# Shaping a minibinder against a HigA antidote protein

How do you hold on to a surface where charge, grease and bare backbone sit side by side? That is the problem posed by this site on a bacterial addiction module antidote protein of the HigA family. Burying its hydrophobic side chains can pay, but polar groups that lose their water need new partners. The effects on binding described here may be reasonable, but they are predicted, like the structures, and none is measured.

The target sequence: MSKSSIITSDETAPDLLSPLTPGELLKEEFLVPMGISQYRLAKETGIPAQRIGQIILGRRRVTADTDLRLCRYFGLTDGYWLRAQMAFDLEAEKRRIEPELDKIVPVQKAIAL

The starting binder, 75 residues long: SAEGRRKGRRLRRMYAYLPRDEPHPRDARAIKSYVSTYRTVFPDGPVAEAIRRLEAAPVADVFDALDEVIEALEA

A model of the two together, with the target as the first chain:
């Protein structure tokens, strides 16, 4: 079994401007302020409550099925939660591999003429 | 104020991933409905005026109007 993510200690003590996971966004900016329980959300959307809980904890990714159900419930344009997930993933990976990205020469510069 | 700044950050996060280049009536309705509840906390002044402009904004302008509410909250 792989090790837990406890090795993710934070040499990068990130500033609080980093994007939220979709689960953090759902809980902190939608459910809590709107007073909607995870149980009610599961009932109204048909998403299993365990899946909602795992997404909120950051242990499970949002699928297209889940995105569509959440968007319909909250009255948002399709893909909202998938775009949130993409933003989080890109920022986290960029921080991790930036030195390697700096070595990649853009194709326009490689052509030089 | 601290309360205004906190609410402004919430709105930024809450609507961060909507497609601003193609405003949709459904998103405009969701934004207006939620942000209108802030009038109970900010019944007058610049925030209230910005909320009224948001409520009256056509769909095409909803994100610009939302930005004005956020700027007023964070002032």
């Amino acid at each position: 079994m792989s090790k837990s993510s406890i090795i993710t200690s934070d040499e990068t003590a990130p500033d609080l401007l980093s994007p939220l996971t979709p689960g953090e966004l759902l809980k902190e900016e939608f459910l809590v302020p709107m007073g909607i329980s995870q149980y009610r959300l599961a009932k109204e959307t048909g998403i299993p409550a365990q899946r909602i809980g795992q997404i909120i904890l950051g242990r499970r990714r949002v699928t297209a099925d889940t995105d569509l159900r959440l968007c319909r419930y909250f009255g948002l344009t399709d893909g909202y939660w998938l775009r949130a997930q993409m933003a989080f993933d890109l920022e986290a990976e960029k921080r991790r591999i930036e030195p390697e990205l700096d070595k990649i020469v853009p194709v326009q510069k490689a052509i030089a003429l | 104020s601290a309360e205004g700044r906190r609410k402004g950050r919430r709105l930024r996060r809450m609507y961060a991933y909507l497609p601003r280049d193609e405003p949709h009536p459904r998103d405009a309705r969701a934004i207006k409905s939620y942000v209108s509840t802030y009038r109970t906390v900010f019944p007058d002044g610049p925030v209230a005026e910005a909320i009224r402009r948001l409520e009256a904004a056509p769909v095409a302008d909803v994100f610009d109007a939302l930005d004005e509410v956020i700027e007023a909250l964070e002032a």

On the target, E28 and E29 offer negative charge, L25, F30, M34, Y80 and A87 offer hydrophobic surface, and a loop runs from G75 to D78. The binder meets these with its first two helices and the loop between them. Each round mutates the best design so far, which we call the parent.

## 1. A16R+Y17F

We begin in the binder's loop with A16R+Y17F, which is computed to be favorable and becomes the parent. Like the tyrosine, F17 lies against target L25, Y80, R83, A84 and A87, its backbone hydrogen-bonded to R83. Binder R16 only grazes target Y80, as alanine did. Shedding a hydroxyl may suit this largely hydrophobic patch, but we cannot divide the credit between the mutations.

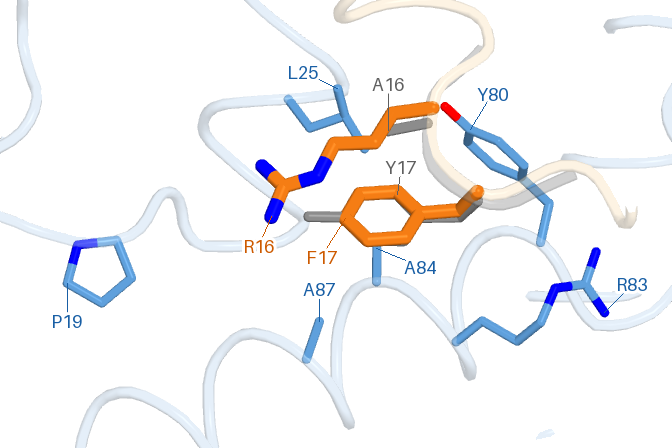
Y17F and A16R near target L25, Y80, R83, A84 and A87, with old side chains in gray, new ones in orange and target residues in blue. Only one of the repeated predictions is pictured each time, with dashes for its possible hydrogen bonds; the description keeps to bonds found in a majority of the models.

## 2. M14R

M14R, in the binder's first helix, comes out ahead in the prediction and is carried forward. Methionine rested against target F30 and M34. Arginine gives up M34, keeps F30 and the backbone hydrogen bond to target Y80, and adds a hydrogen bond to the backbone of target E29. A long side chain with a charged tip can apparently both cover an aromatic ring and reach a carbonyl.

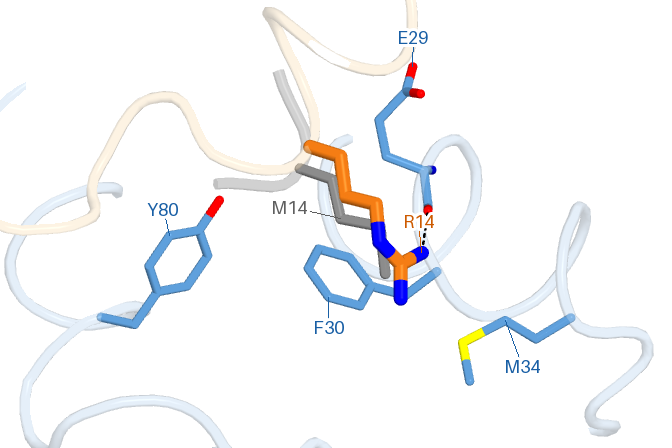
M14R beside target E29, F30, M34 and Y80.

## 3. D27H

In the second helix, D27H is computed to be strongly unfavorable. Aspartate hydrogen-bonds to both the side chain and backbone of target T77. Histidine keeps such bonds and spreads onto target G75 and L76, while binder R26 loses its packing with L76. So more contact need not help. Perhaps a compact carboxylate fits this loop better than a ring does, and we keep D27.

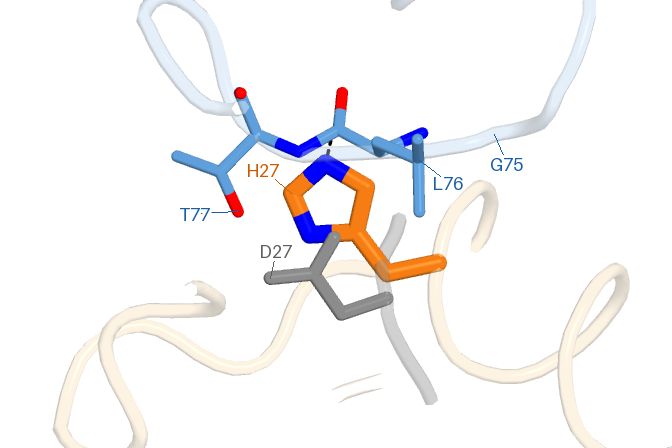
D27H at target G75, L76 and T77.

## 4. R6E+Y15L

With R6E+Y15L, both in the first helix, the design falls far behind in the prediction. Neither residue at binder position 6 holds a lasting contact with the target. Y15 brushes target L76 and Y80, and leucine brushes only Y80. That hardly explains so large a drop. Reversing a charge or disturbing the binder's own packing might be responsible.

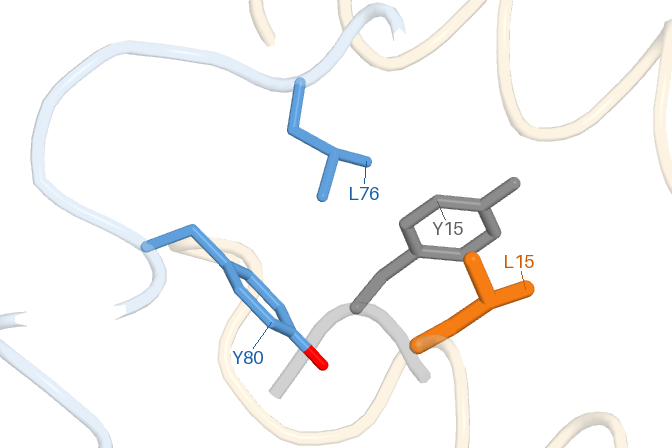
Y15L near target L76 and Y80.

## 5. R14I+R26Y

R14I+R26Y is far inferior by the score. Isoleucine still touches target E29 and F30 but cannot donate the side-chain hydrogen bond to the E29 backbone. In the second helix, R26 lay along target G75 and L76, bonding to the L76 backbone and forming a salt bridge with D78; tyrosine merely skims target T77. Binder L18 and Y34 also lose hydrophobic contacts, so the damage has several possible sources.

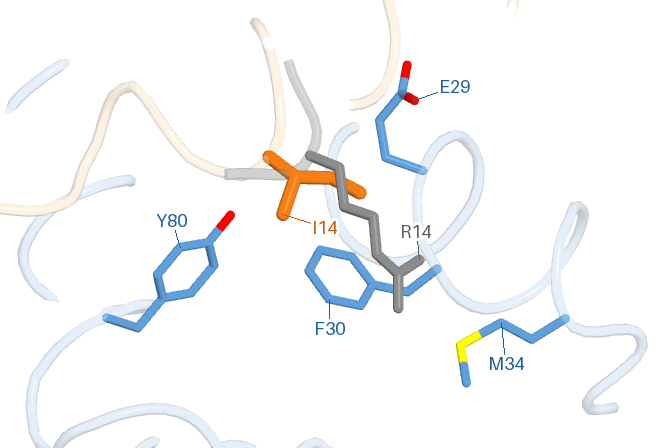
R14I beside target E29, F30, M34 and Y80.

## 6. R13H

The prediction puts R13H behind the parent. From the first helix, arginine forms salt bridges with target E28 and E29 and also leans on target L16 and L20. Histidine retains only its packing against E29. Being shorter and mostly neutral, it is probably a poor partner for the neighboring carboxylates.

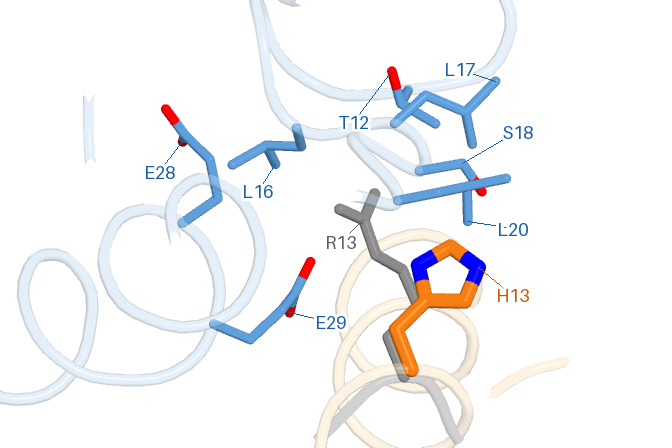
R13H with target L16, L20, E28 and E29.

## 7. R9Y+R14K

Next comes R9Y+R14K, which is superior by the score and becomes the parent. Lysine preserves arginine's hydrogen bonds and its contact with target F30, and now also lies against target E29, as does binder R10. At position 9 in the same helix, arginine just reached target D10, and tyrosine has no stable partner. The closer fit around E29 is a plausible explanation, though neither mutation is tested alone.

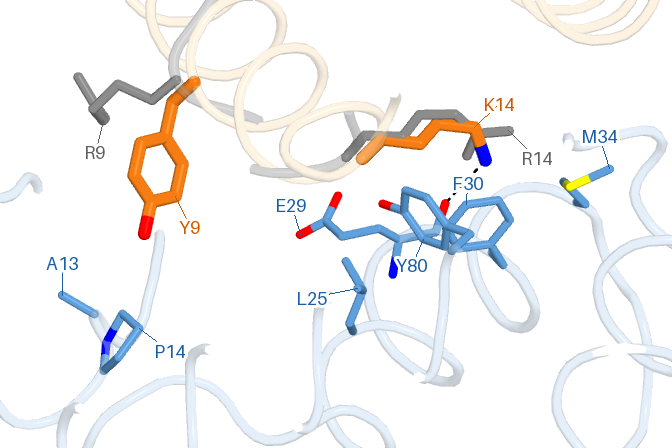
R14K and R9Y, shown with target L25, E29, F30, M34 and Y80.

## 8. R10M+R26M

For R10M+R26M, the computed effect is unfavorable. Binder R10 forms a salt bridge with target E29, whereas methionine leaves E29 for target P33. At position 26, methionine covers target G75 and L76 just as arginine does in this parent. The lost salt bridge is the visible change, but two positive charges go together, and either could matter.

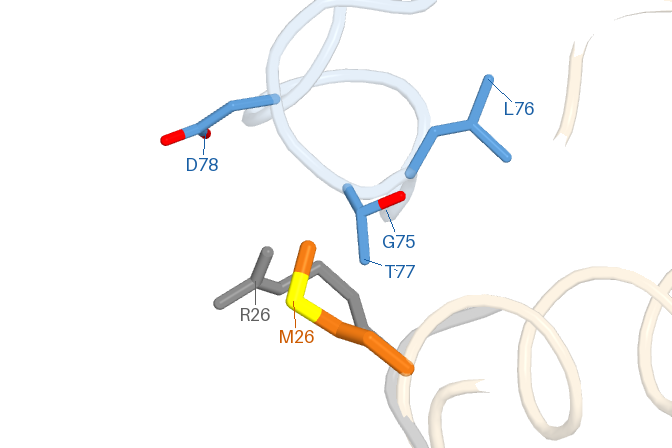
R26M beside target G75, L76, T77 and D78.

## 9. F17I+R26H

F17I+R26H comes out far behind, and the prediction cannot place the binder reliably. In the parent, F17 spans the target patch from L25 to A87, and R26 rests on target G75 and L76. With no trustworthy new contacts to inspect, we can only suspect that changing both footholds at once is too disruptive.

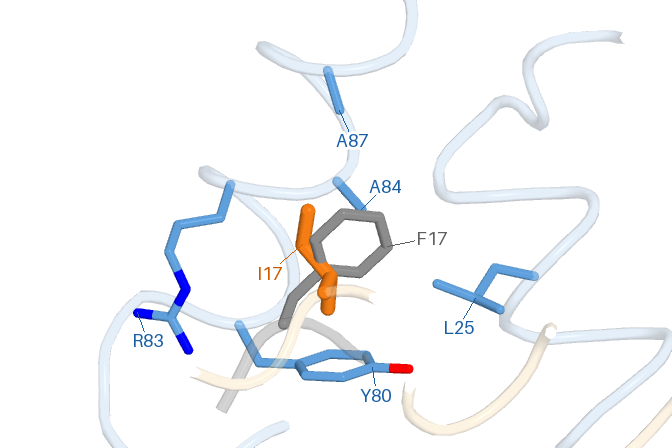
F17I with target L25, Y80, R83, A84 and A87.

## 10. F17V+P19L

The loop mutations F17V+P19L are inferior by the score. Valine keeps target Y80, R83 and A84, along with the backbone hydrogen bond, but no longer reaches L25 or A87. Leucine settles against target R83, which proline only grazed, and binder L18 loses target L76. A small branched side chain probably underfills the space that the ring occupied, although removing proline may also loosen the loop.

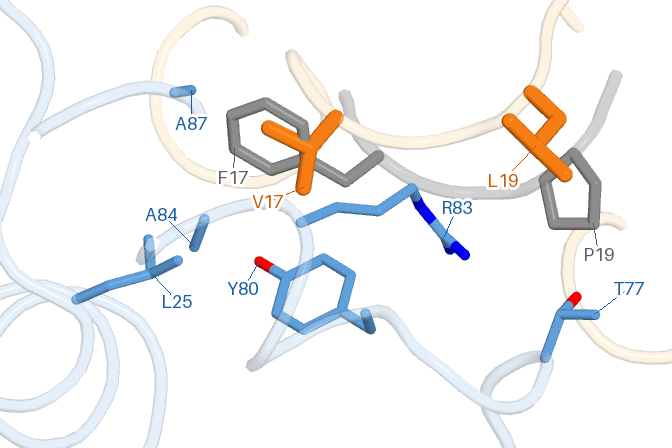
F17V and P19L near target L25, T77, Y80, R83, A84 and A87.

## 11. R10H+R26N

R10H+R26N comes out about level in the prediction, so the parent stays. H10 replaces the salt bridge to target E29 with a hydrogen bond and still lies against that residue. N26 loses target L76 and only brushes G75. Neither arginine is indispensable, then, at least in this combination. A polar link to E29 may be enough at position 10.

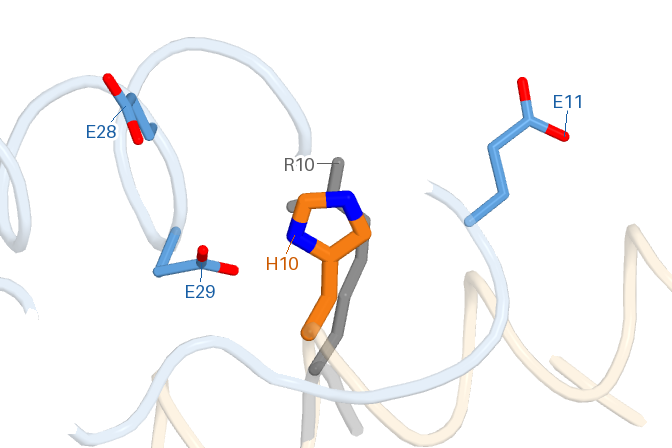
R10H near target E11, E28 and E29.

## 12. R26E

On its own, R26E is computed to be unfavorable. Arginine's packing against target G75 and L76 gives way to glancing contact with G75, L76 and T77, and binder L18 loses L76 too. Since asparagine was tolerated with little contact, charge is a reasonable suspect: glutamate brings a carboxylate into the neighborhood of target D78.

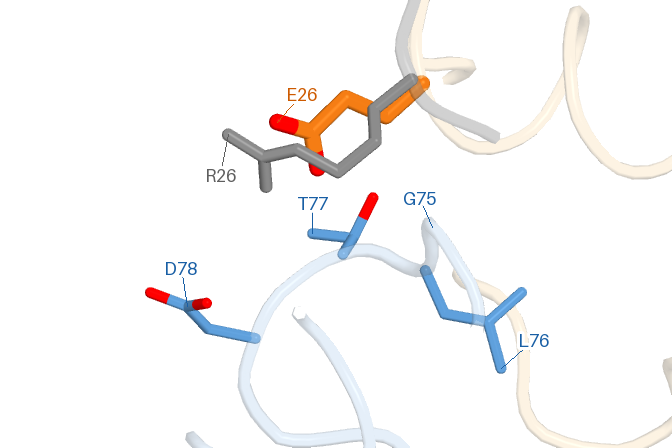
R26E beside target G75, L76, T77 and D78.

## 13. K14Q+F17Y

By the score, K14Q+F17Y is far inferior. Yet glutamine reproduces lysine's contacts with target E29, F30 and Y80, and tyrosine reproduces those of phenylalanine. Binder R10 shifts its packing from target E29 to P33, but otherwise the contacts offer little explanation. The lost positive charge, the restored hydroxyl or both may be costly.

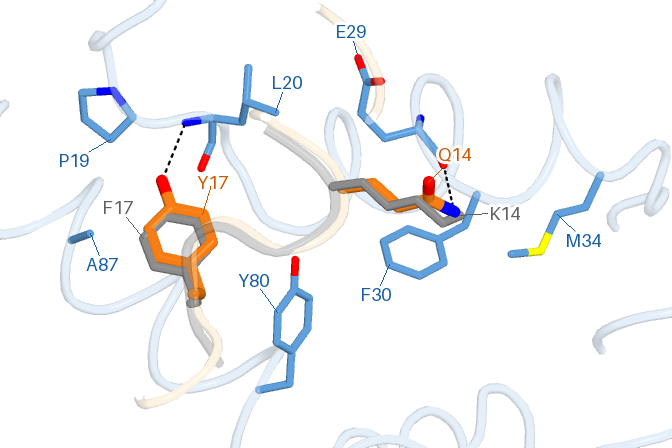
F17Y and K14Q, shown with target L20, E29, F30, M34, Y80 and A87.

## 14. H24T

H24T, in the binder's loop, comes out behind in the prediction. Histidine rests against target T77, and threonine exchanges that packing for a hydrogen bond. Binder R26 also ends up near the like charge of target R72. A hydrogen bond that water could supply equally well may not repay the loss of the ring's contact.

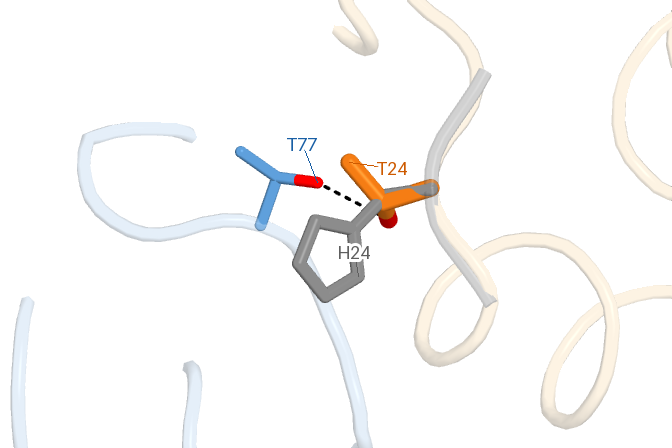
H24T next to target T77.

## 15. P19D

P19D is computed to be roughly neutral and is not carried forward. Binder P19 only skims target T77 and R83. Aspartate finds no lasting partner, not even the positively charged R83, and binder L18 loses its contact with target L76. This loop position seems to contribute little directly.

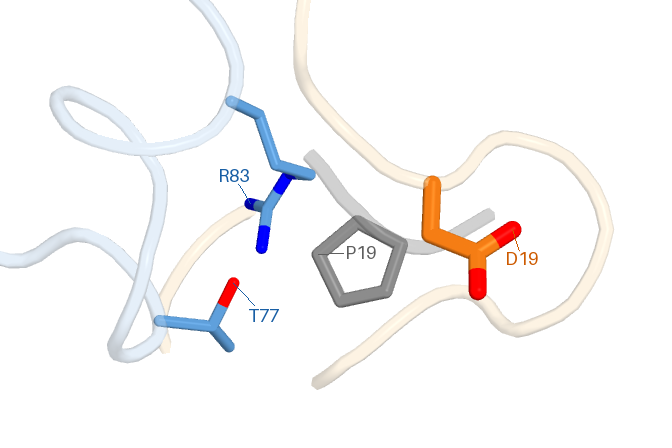
P19D near target T77 and R83.

## 16. R16Y+R26Q

The pair R16Y+R26Q is inferior by the score. Binder R16 lightly touches target L20 and Y80, while tyrosine lies against target L17. Glutamine keeps target G75 and L76, adds T77 and hydrogen-bonds to the L76 backbone. These richer contacts do not account for the decline. Losing two positive charges against an acidic site might.

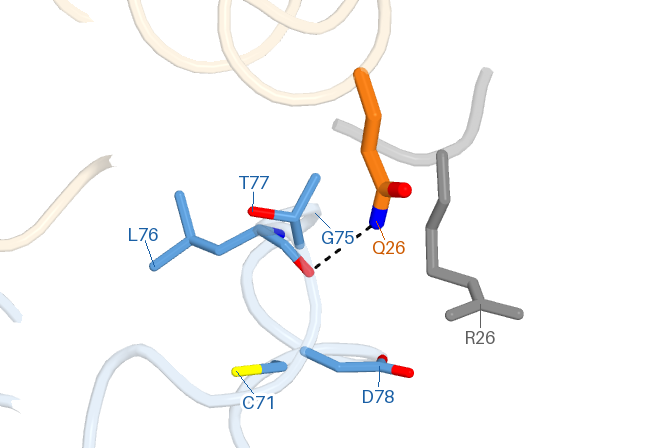
R26Q beside target G75, L76, T77 and D78.

## 17. R6K+R26H

R6K+R26H is computed to be highly unfavorable. Binder position 6 keeps its charge and still has no consistent target contact, while H26 loses target L76 and hardly reaches G75. Suspicion falls on histidine, since every design with a ring at position 26 fares much worse, though each also carries another mutation.

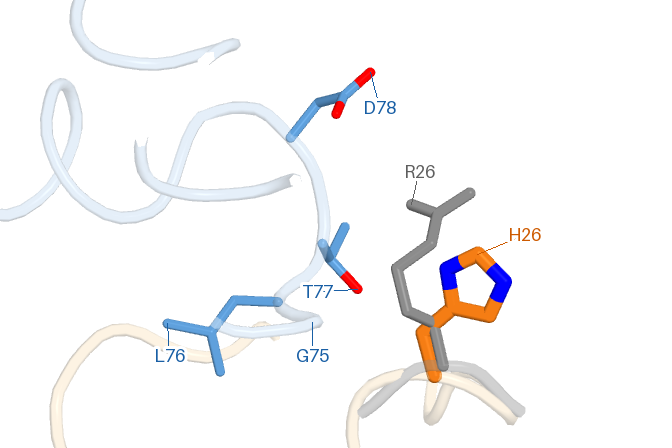
R26H beside target G75, L76, T77 and D78.

## 18. K14V

K14V lands far behind in the prediction. Valine still touches target E29 and F30, and the backbone hydrogen bond to target Y80 survives, but the charge and the bond to the E29 backbone are gone. This single mutation suggests that packing alone is insufficient here. Valine's branching also makes it a poorer helix former than lysine.

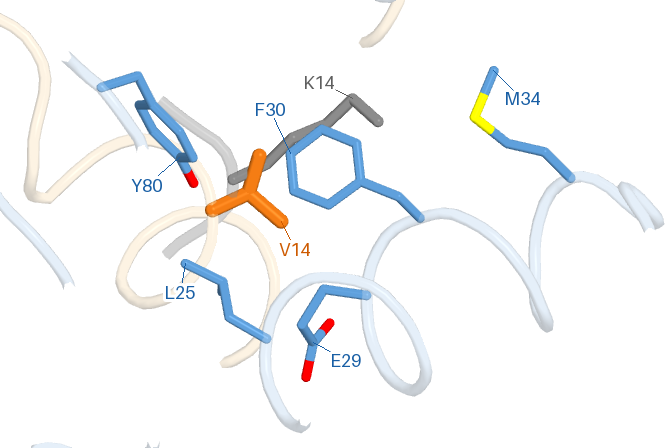
K14V with target L25, E29, F30, M34 and Y80.

## What this target wants from a binder

The best design is the parent from round 7, which differs from the start by R9Y+M14K+A16R+Y17F. It comes out far ahead of the start in the prediction, with a confidently modelled interface.

Its sequence: SAEGRRKGYRLRRKYRFLPRDEPHPRDARAIKSYVSTYRTVFPDGPVAEAIRRLEAAPVADVFDALDEVIEALEA

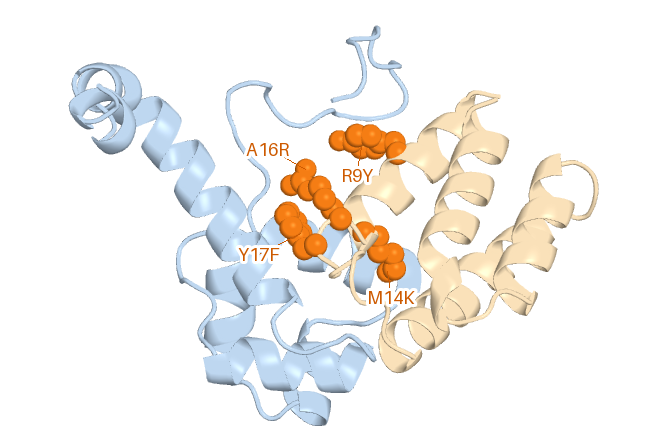
The whole final complex, with the target in pale blue, the binder in pale orange and side chains that differ from the start as orange spheres.

At target E28 and E29, the predictions favor long, positively charged side chains on the binder's first helix. Position 13 does better with arginine than histidine. Position 14 does best with lysine or arginine, which cover target F30 while bonding to the E29 backbone. Position 10 appears to need a polar partner for E29, though not necessarily a charged one.

At the target patch of L25, Y80, R83, A84 and A87, they favor phenylalanine at binder position 17, although it is never varied alone. Binder L18 and Y34 add hydrophobic contact with target L76 and M34, respectively, and remain untested.

Along the target's G75 to D78 loop, they favor keeping binder H24 and D27 against T77. Arginine suits position 26, where asparagine is tolerated alongside R10H.

The predictions argue against short or neutral side chains at binder position 14, small branched ones at 17, a negative charge or probably a ring at 26, and histidine at 27. They also caution against judging a mutation by added contacts, since a side chain can touch more of this target and still lower the predicted binding.